The target is the insertion element IS629 uncharacterized 12 kDa protein from Shigella sonnei.

Target sequence: MTKNTRFSPEVRQRAVRMVLESQGEYDSQWATICSIAPKIGCTPETLRVRVRQHERDTGGGDGGLTTAERQRLKELERENRELRRSNDILRQASAYFAKAEFDRLWKK

Starting antibody Fv, with VH and VL each numbered sequentially: VH: EVQLVQSGAEVKKPGSSVKVSCKASGGSINDYGISWVRQAPGQGLEWMGVIFPFVRMTNYAQKFQGRVTITADESTSTAYMELSSLRSEDTAVYYCARLVIDTHGTARLDYWGQGTLVTVSS VL: NFMLTQPHSVSESPGKTVTISCTRSSGSIRSSSVQWYQQRPGSAPTTVIYDNSKRPSGVPDRFSGSIDSSSNSASLTISGLKTEDEADYYCQSFDSSSSPLVFGGGTKLTVL

Backbone model:
Amino acid sequence: MTKNTRFSPEVRQRAVRMVLESQGEYDSQWATICSIAPKIGCTPETLRVRVRQHERDTGGGDGGLTTAERQRLKELERENRELRRSNDILRQASAYFAKAEFDRLWKK
Amino acid sequence: EVQLVQSGAEVKKPGSSVKVSCKASGGSINDYGISWVRQAPGQGLEWMGVIFPFVRMTNYAQKFQGRVTITADESTSTAYMELSSLRSEDTAVYYCARLVIDTHGTARLDYWGQGTLVTVSS
Amino acid sequence: NFMLTQPHSVSESPGKTVTISCTRSSGSIRSSSVQWYQQRPGSAPTTVIYDNSKRPSGVPDRFSGSIDSSSNSASLTISGLKTEDEADYYCQSFDSSSSPLVFGGGTKLTVL
């Protein structure tokens, strides 16, 4: 059983770059990943996930979020959930008291 | 999961008042109504009233109008029911319950507290 | 301003089916939905049926609810009775007049 000793972020980023720069030397991207992953001490599946993440992150500015944008998105999602909760309880109270007031006014 | 935990049993004299607490956990009492229902020994369920803490609005059954006061403290997630001018007929188990209004406008009680026995005797 | 009337008691053998009625005294039973609560001795009530016929998560499908407009009543039906079903059962409806949440008088179910 191997204790988790991750390589530094710099080593992992370099490994991703090695894959992307070496793809012309291999028959496929997967073959490239299988060749490089052992050299950095990770599984091919681990490196593949990182390569796919990199391709998403660099697929265009509109495809990825900066750290600041990600933080703002989380804040907005939290606020949206809070507003939805408030909306729901306002709906519930309105339905209850509108019916109560209507029936009070209309009883003989 | 919402849980409602009530204060302990009380013994009261006629003419006095009782205040029962109902603490909500697993969520905020601002998200729903808190209703109070009592059950005299060997008897059925009797609705007393409701508070919607978020809007600070209450509604009481006509039978209890003038004797019951339902309040809430949002900071402690606790609702309270106070019944005044107690009589022996007020001896009952008092329940709090979460009141929700469904999308069809129907009120129901879906989570109940464990109940609080209030005994009124001389 | 209506009442919900239930039989005071019903009894039936394990494995059989029982139906508990809940009759509305004035206005249509359909004007608001009916809930059913189960209360075991010494315990708080729990919901077994809401919105006339829906079961909360965890309630067995042998519990069912229905509405009959011709008799102006709701019914709780429990099939395949088990001894653990022995409890008091209350119907409840909503009306915003003098007591918006109206409970039936309760039915004691005995499983013999």
């Amino acid at each position: 059983m191997t204790k988790n000793t991750r390589f530094s972020p710099e080593v992992r980023q370099r490994a991703v770059r090695m894959v992307l720069e070496s793809q012309g030397e291999y028959d496929s991207q997967w073959a490239t990943i299988c060749s490089i992953a052992p050299k950095i001490g990770c599984t091919p599946e681990t490196l593949r996930v990182r390569v796919r993440q990199h391709e998403r992150d660099t697929g265009g500015g509109d495809g990825g979020l900066t750290t600041a944008e990600r933080q703002r998105l989380k804040e907005l999602e939290r606020e949206n959930r809070e507003l939805r909760r408030s909306n729901d309880i306002l709906r519930q109270a309105s339905a209850y008291f509108a019916k109560a007031e209507f029936d009070r006014l209309w009883k003989k | 999961e919402v849980q409602l935990v009530q204060s302990g049993a009380e013994v009261k004299k006629p003419g006095s008042s009782v205040k029962v607490s109902c603490k909500a956990s697993g969520g905020s009492i601002n998200d729903y109504g808190i209703s109070w229902v009592r059950q005299a020994p060997g008897q059925g369920l009797e609705w007393m009233g409701v508070i919607f803490p978020f809007v600070r609005m209450t509604n009481y059954a006509q039978k209890f109008q003038g004797r019951v006061t339902i309040t809430a403290d949002e900071s402690t997630s606790t609702a309270y029911m106070e019944l005044s001018s107690l009589r022996s007929e007020d001896t009952a188990v008092y329940y709090c319950a979460r009141l929700v209004i469904d999308t069809h406008g129907t009120a129901r009680l879906d989570y109940w507290g464990q109940g609080t026995l209030v005994t009124v005797s001389s | 301003n209506f009442m919900l009337t239930q039989p005071h008691s019903v009894s039936e053998s394990p494995g059989k089916t029982v139906t508990i009625s809940c009759t509305r005294s004035s206005g249509s039973i359909r004007s608001s939905s009916v809930q059913w609560y189960q209360q075991r001795p010494g315990s708080a009530p729990t919901t077994v049926i809401y919105d006339n016929s829906k079961r909360p998560s965890g309630v067995p499908d042998r519990f069912s609810g229905s509405i009959d407009s011709s008799s102006n009543s709701a019914s709780l039906t429990i099939s395949g009775l088990k001894t653990e079903d022995e409890a008091d059962y209350y119907c409840q409806s909503f009306d915003s007049s003098s007591s918006p949440l109206v409970f039936g008088g309760g039915t004691k179910l005995t499983v013999l």

All structures here are computed models, and the binding outcomes are predictions drawn from them, not measurements.

In trial 1, the starting design receives VH M57G and is predicted to bind less strongly. VH M57, in CDR-H2, lies against target F97, and glycine has no side chain to cover that ring. The variant cannot be placed reliably, so lost hydrophobic contact is only a likely explanation. The starting design remains the incumbent, the best design so far.

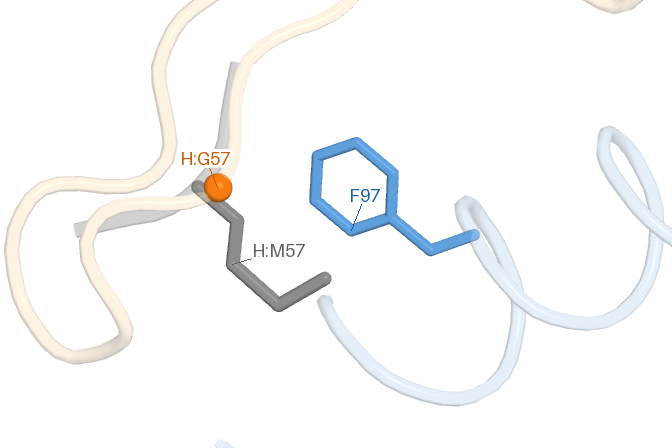
VH M57G beside target F97, with the old side chain gray, the new one orange and target residues blue. Only one of the repeated predictions is pictured each time, with dashes for its possible hydrogen bonds; the discussion ignores those that don't recur across predictions.

Trial 2's variant, VH M57I+I101F, is a weaker predicted binder than the incumbent. It alters both the neighbor of target F97 and VH I101 in CDR-H3, which rests on target Q92 and Y96 while its backbone hydrogen-bonds to target R91 and Q92. Both replacements are hydrophobic but differently shaped. Without a trustworthy model of the complex, neither can be singled out.

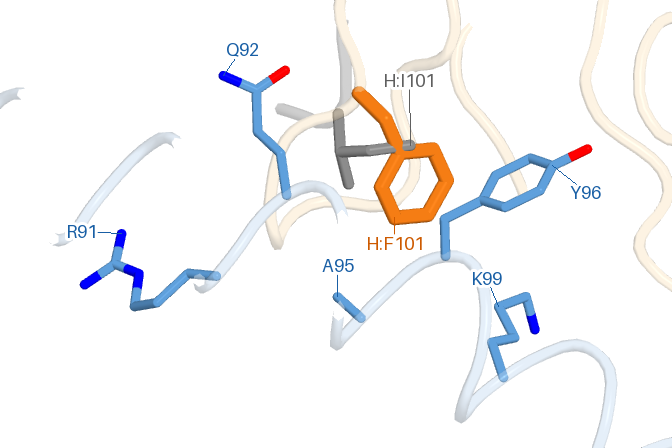
VH I101F with target R91, Q92, A95, Y96 and K99.

Computationally, the binder carrying VH I29F+I101F and VL S96K in trial 3 compares unfavorably with the incumbent. VH I29 has no consistent target contact, whereas VL S96, in CDR-L3, hydrogen-bonds to target D103 and touches target K99 and A100. A lysine there might be too long, or be repelled by target K99, but the variant's binding geometry is unresolved and the other substitutions could contribute.

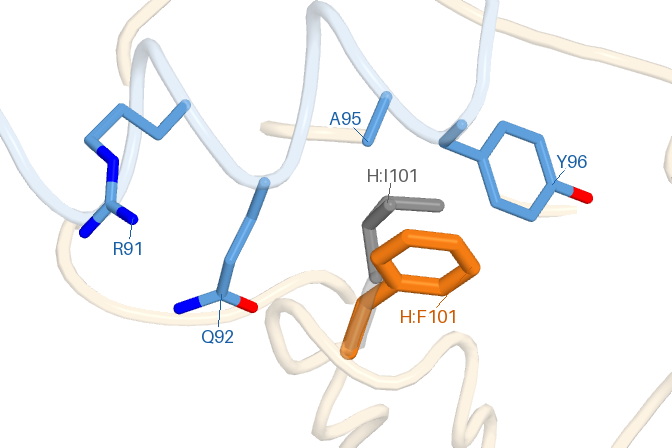
VH I101F among target R91, Q92, A95 and Y96.

Given VH N59I in trial 4, the binder is expected to hold the target less strongly. VH N59, in CDR-H2, sits against target Y96 and F97 and hydrogen-bonds to the tyrosine. An isoleucine side chain cannot make that bond. No dependable pose emerges, but the result suggests that a polar group is useful beside these rings.

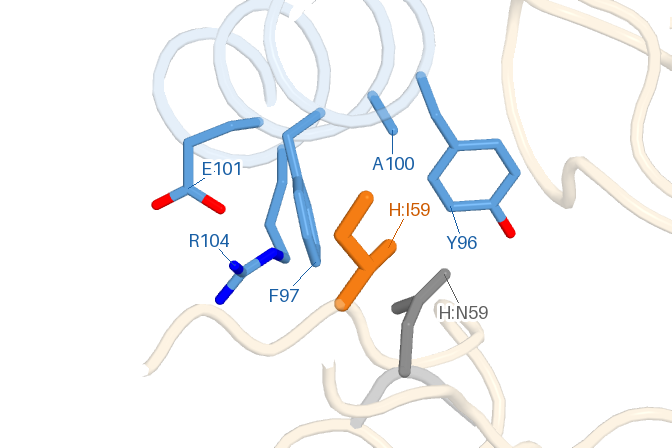
VH N59I with target Y96, F97, A100, E101 and R104.

In trial 5, the variant with VH I101T and VL F94E is predicted to be roughly equivalent to the incumbent, which stays. Both original residues contact target Y96, and VL F94 also meets target K99. Glutamate might offset lost hydrophobic contact by pairing with that lysine, but the model is too uncertain to explain the tie.

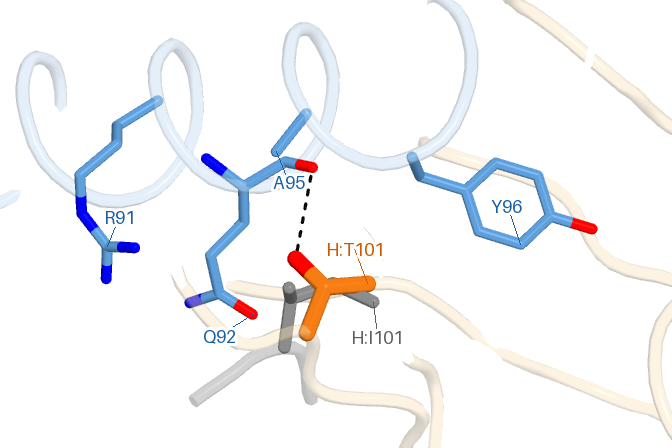
VH I101T near target R91, Q92, A95 and Y96.

Modelled with VL D95N in trial 6, the binder performs comparably to the incumbent. VL D95 sits close to the like charge of target D103, while the neutral asparagine hydrogen-bonds to that aspartate and leans on target K99. However, neighboring VL S96 loses its own hydrogen bond and packing with target D103. Gain and loss plausibly cancel, and the substitution is not kept.

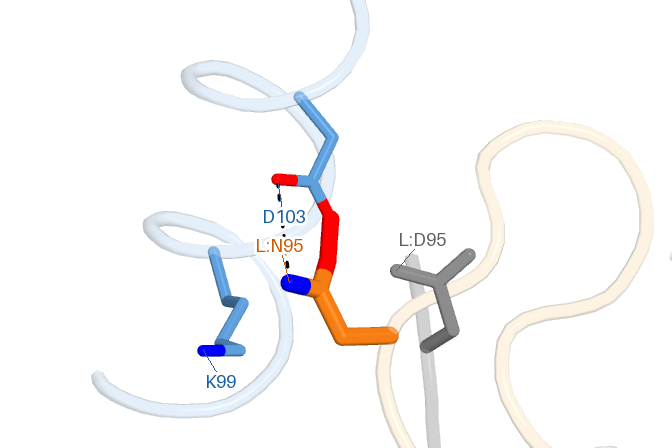
VL D95N beside target K99 and D103.

With VH Y32H+I101F and VL S96G in trial 7, the binder is predicted to bind more strongly. VH F101 keeps the backbone bond to target Q92 and the contact with target Y96, and now reaches target A95 and K99. VL G96 trades the serine's contacts for backbone hydrogen bonds to target D103 and R104, while VH position 32 only grazes target I89 before and after.

Around them, VH L99 meets target Y96 and VL F94 meets target A100, although the CDR-H3 backbone lets go of target R91 and VL P100 leaves target Y96. Since VH I101F also appears in two weaker variants, its companions evidently matter. Glycine may let CDR-L3 fit the helix better, but no substitution is isolated. All three enter the new incumbent.

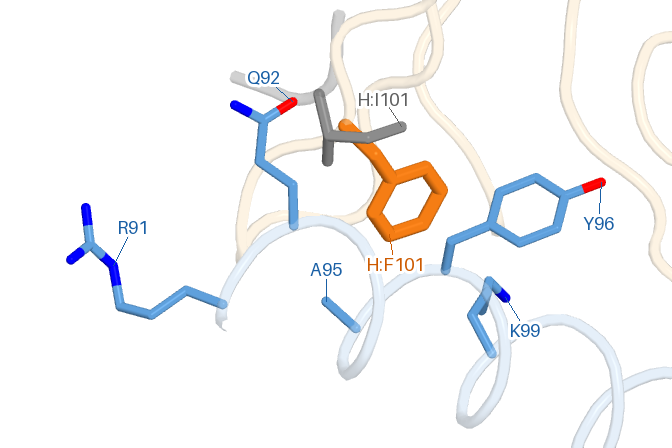
VH I101F alongside target R91, Q92, A95, Y96 and K99.

Trial 8's VL S32D variant, set against that incumbent, is a stronger predicted binder. The CDR-L1 serine scarcely reaches target K99, whereas aspartate forms salt bridges with target K99 and K107. It also comes near target D103, but attraction to the flanking lysines appears to outweigh that repulsion. Here the gain belongs to a single substitution, and it is carried forward.

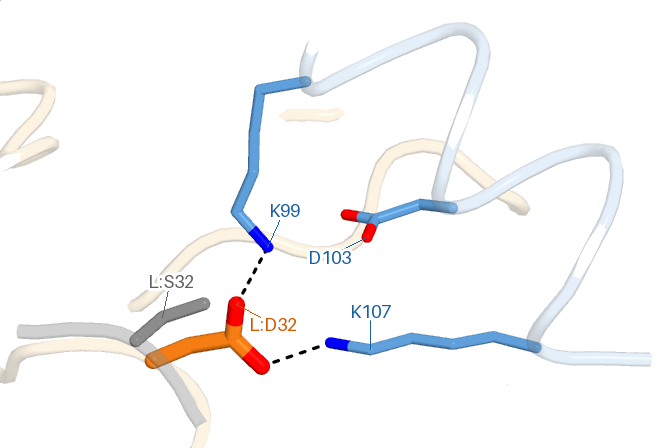
VL S32D with target K99, D103 and K107.

In trial 9, computed binding with VH H32Y+H104E falls below the incumbent's. The restored tyrosine brushes target I89 just as the histidine does, and VH position 104 makes no persistent contact with either side chain. VL P100 even regains target Y96. The contacts do not account for this loss.

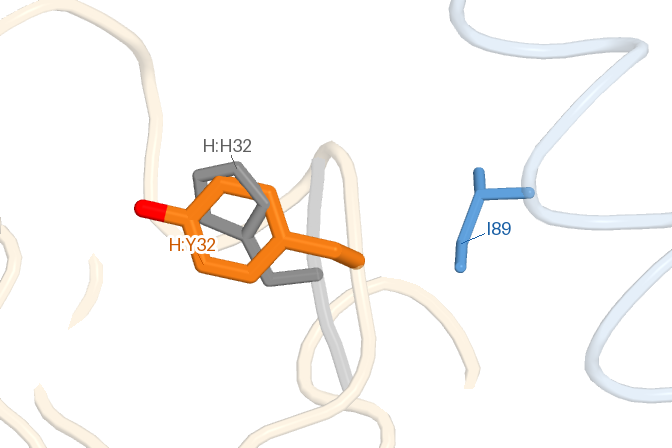
VH H32Y next to target I89.

When VH D31I+H32I is introduced in trial 10, the binder is expected to bind far less strongly. In the incumbent, VH D31 of CDR-H1 lies against target R85 and forms a salt bridge with it, and VH H32 is at the fringe of target I89. Adjacent isoleucines remove the charge and make this polar edge greasy. Either effect could hurt, and the variant finds no well-defined position on the target.

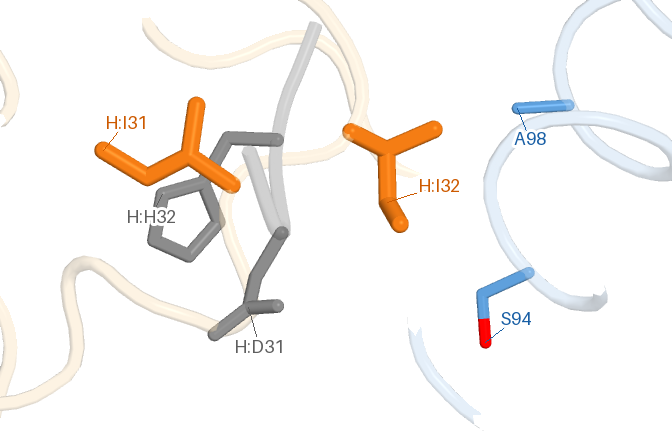
VH D31I+H32I with target S94 and A98, the old binder superimposed on the new pose.

The VH N30V+F101L variant of trial 11 is modelled as a weaker binder than the incumbent. VH position 30 remains peripheral, skimming target R85 as well as I89. Leucine at VH 101 keeps target Q92, A95 and Y96 but falls short of target K99, and VH F52 slips off target I89. New hydrogen bonds appear, including those from the CDR-H3 backbone to target R91, so the lost packing may matter more than the added polar contacts.

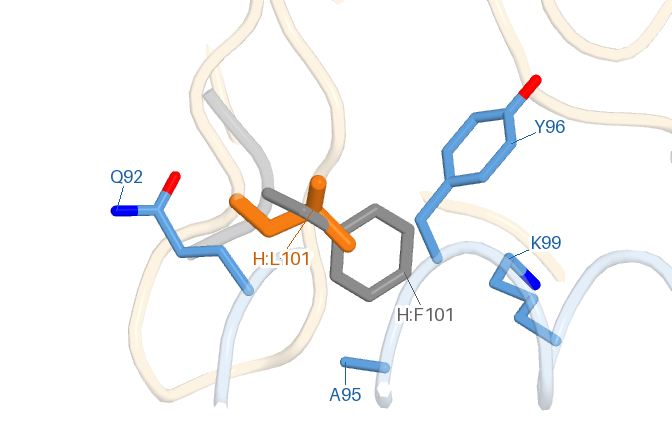
VH F101L against target Q92, A95, Y96 and K99.

Computationally, VH V50M in trial 12 probably compares unfavorably with the incumbent, and it is not adopted. Valine and methionine both contact target Y96 from CDR-H2. With the longer side chain, contacts appear elsewhere with target R91, Q92 and K108, but the salt bridge between VH D31 and target R85 disappears. Extra bulk here may nudge the helix out of its former seat.

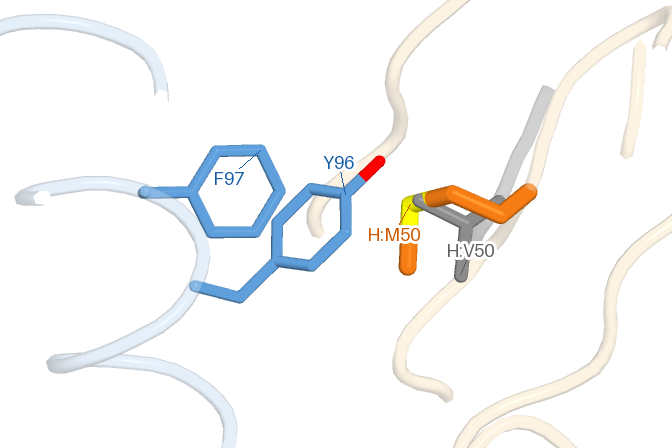
VH V50M beside target Y96 and F97.

Edited with VH H104G and VL D32S+F94W in trial 13, the binder is predicted to bind much less strongly. VH H104 has no regular partner on the target, but reverting VL D32 removes the charge that pairs with target K99 and K107, which trial 8 suggests is costly. Tryptophan may also crowd the space VL F94 fills against target Y96, K99 and A100, though there is no reliable structure to confirm it.

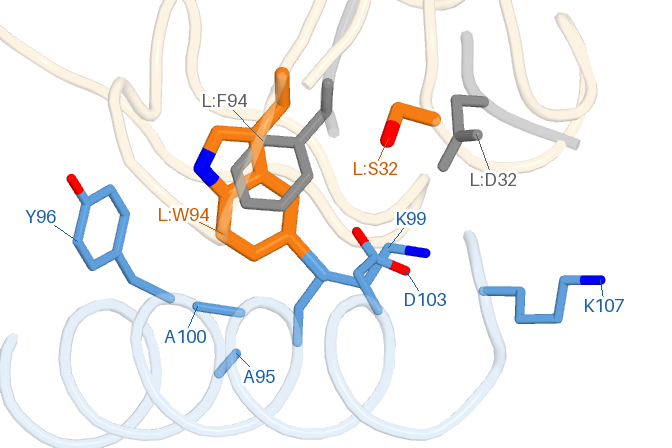
VL D32S+F94W with target A95, Y96, K99, A100, D103 and K107.

Trial 14's variant, VH V50M+F52L with VL S97D, is a far weaker predicted binder than the incumbent. The ring of VH F52 spans target I89, A93, Y96 and F97, a hydrophobic patch that leucine would probably cover less fully. VH V50M is already doubtful alone, and VL S97D adds a charge on the outskirts of target D103, R104 and K107. The variant's placement is uncertain, and the loss cannot be apportioned.

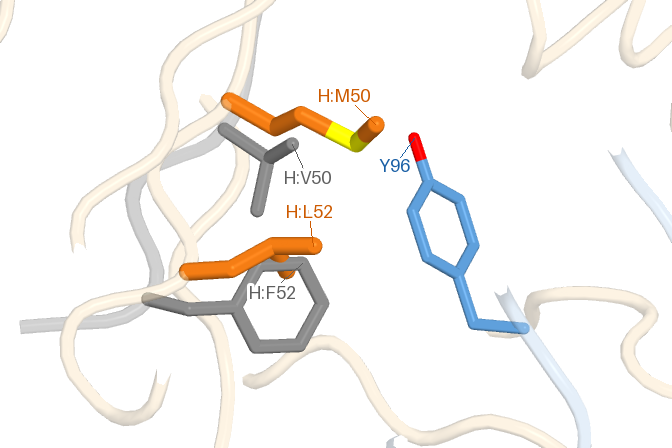
VH V50M+F52L with target Y96, the old binder superimposed on the new pose.

In trial 15, the binder carrying VH V100Y+F101M compares favorably with the incumbent in the predictions. Tyrosine settles against target Q92, which valine hardly reaches. Methionine preserves the phenylalanine's contacts with target Q92, A95, Y96 and K99, and its backbone now bonds to target R91 as well as Q92. VL F94 adds contact with target D103 and a backbone bond to target K107, and VL P100 returns to target Y96. A long, flexible side chain may provide reach while letting the loop sit well, though the tyrosine could be just as responsible. Both substitutions join the incumbent.

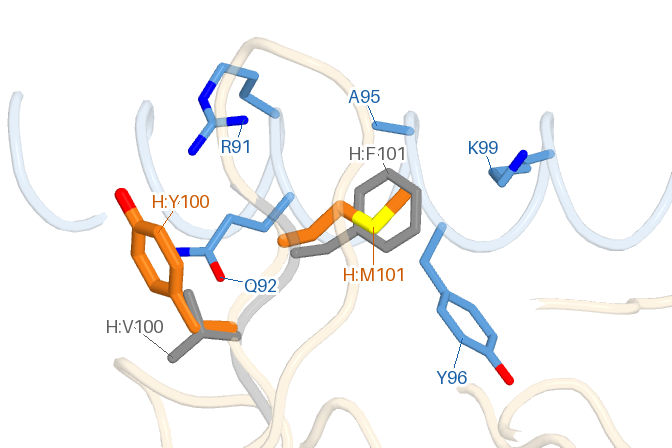
VH V100Y+F101M with target R91, Q92, A95, Y96 and K99.

With VL S31E in trial 16, the binder is expected to bind about as strongly, and the incumbent stands. The serine just brushes target K99, and the glutamate just brushes target K107 without forming a salt bridge. VL F94 loses its hold on target D103 and K107, and VL S97 also leaves that lysine. An acid near these lysines seems to help only when well positioned, as at VL 32.

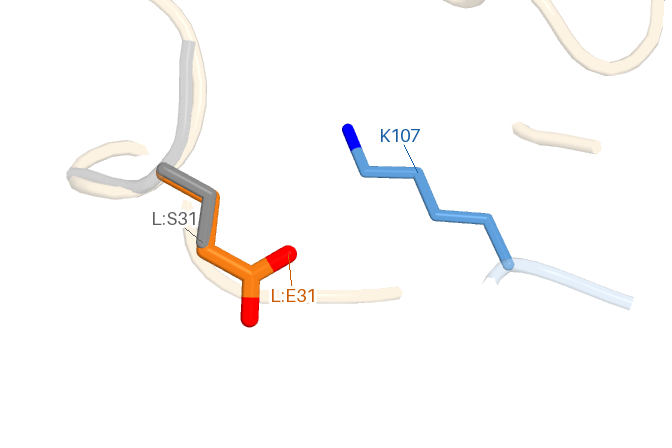
VL S31E near target K107.

Set against the incumbent, trial 17's variant, VH D31N+F54L with VL F94Q, is predicted to be a much weaker binder. VH N31 still touches target R85 but cannot form the salt bridge. Where VH F54 covers target S86, I89 and L90, leucine retains only the last. VL Q94 keeps target K99 but gives up target Y96, A100, D103 and K107. The interface thins along the whole helix, which probably explains the size of the drop without identifying one cause.

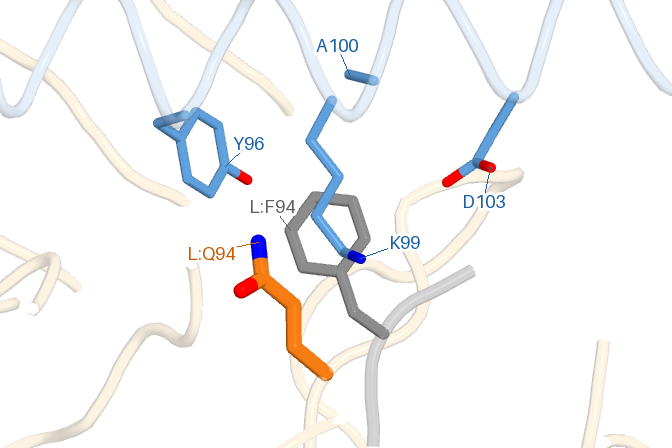
VL F94Q with target Y96, K99, A100 and D103.

Modelled binding in trial 18, with VH Y100V+T103G and VL D32S, is less favorable than the incumbent's. The smaller CDR-H3 residues keep only glancing contact with target Q92 and R91, and VH M101 loses its backbone bond to target R91 and its contact with target K99. The serine forfeits the salt bridges to target K99 and K107. A new one between VL D95 and target K108 apparently cannot make up the difference.

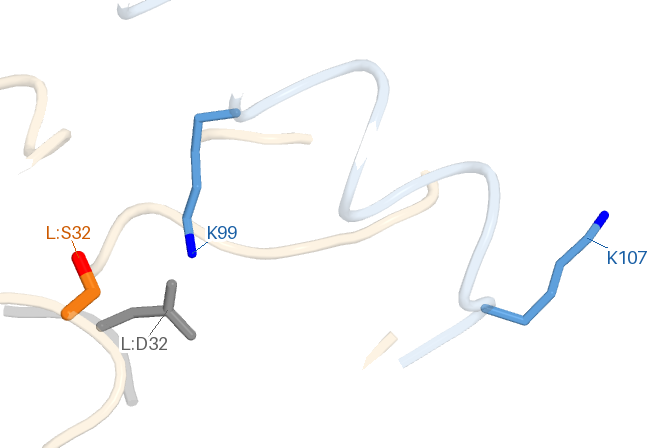
VL D32S beside target K99 and K107.

If the binder takes VL P100F, as in trial 19, it is predicted to bind far less strongly. The CDR-L3 proline rests on target Y96, yet the larger phenylalanine makes no lasting target contact. VL S99 engages that tyrosine instead, while VH N59 loses target F97 and VH D31 loses target R85. Such distant effects suggest that replacing the proline reshapes the loop and shifts the helix across both chains. The substitution is rejected.

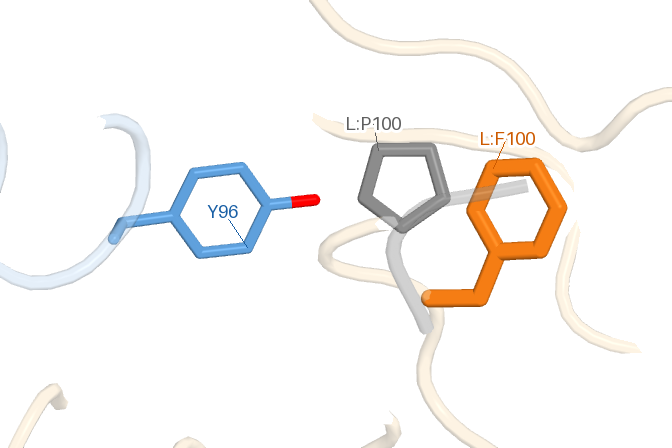
VL P100F next to target Y96.

The best design overall is the incumbent from trial 15, which differs from the start by VH Y32H+V100Y+I101M and VL S32D+S96G. It is predicted to bind far better than the starting design, with moderate confidence in the modelled interface.

Final sequence: VH: EVQLVQSGAEVKKPGSSVKVSCKASGGSINDHGISWVRQAPGQGLEWMGVIFPFVRMTNYAQKFQGRVTITADESTSTAYMELSSLRSEDTAVYYCARLYMDTHGTARLDYWGQGTLVTVSS VL: NFMLTQPHSVSESPGKTVTISCTRSSGSIRSDSVQWYQQRPGSAPTTVIYDNSKRPSGVPDRFSGSIDSSSNSASLTISGLKTEDEADYYCQSFDGSSSPLVFGGGTKLTVL

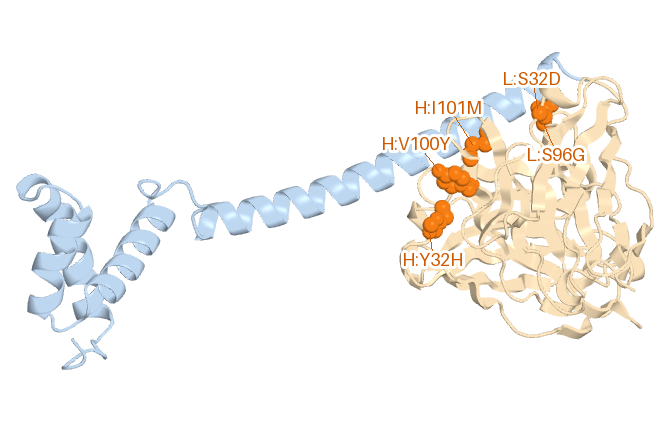
The whole final complex, with the target pale blue, the binder pale orange and the side chains that differ from the start as orange spheres.

The predictions favor a binder that covers the hydrophobic face of the target helix from I89 to F97 and meets the basic residues on either side with acids. Aromatic rings at VH 52 and 54 and methionine at VH 57 cover much of that face. Target Y96 is the hub, surrounded by VH F52, a compact VH V50, a hydrogen-bonding VH N59, VH L99 and M101, and VL F94 and P100. In CDR-H3, the favored combination is tyrosine at VH 100 against target Q92 and a hydrophobic side chain at VH 101 long enough to reach target K99, with the backbone free to bond to target R91 and Q92.

Aspartate at VL 32, pairing with target K99 and K107, is the clearest single gain, and aspartate at VH 31 pairs with target R85 at the other end. Glycine at VL 96 offers its backbone to target D103, although it and histidine at VH 32 are supported only as part of a combination. The predictions argue against removing those acids, shrinking the CDR-H2 rings, stripping the side chain from VH 57, replacing the amide at VH 59 with a hydrophobic group, or adding bulk at VL 100 and probably at VH 50.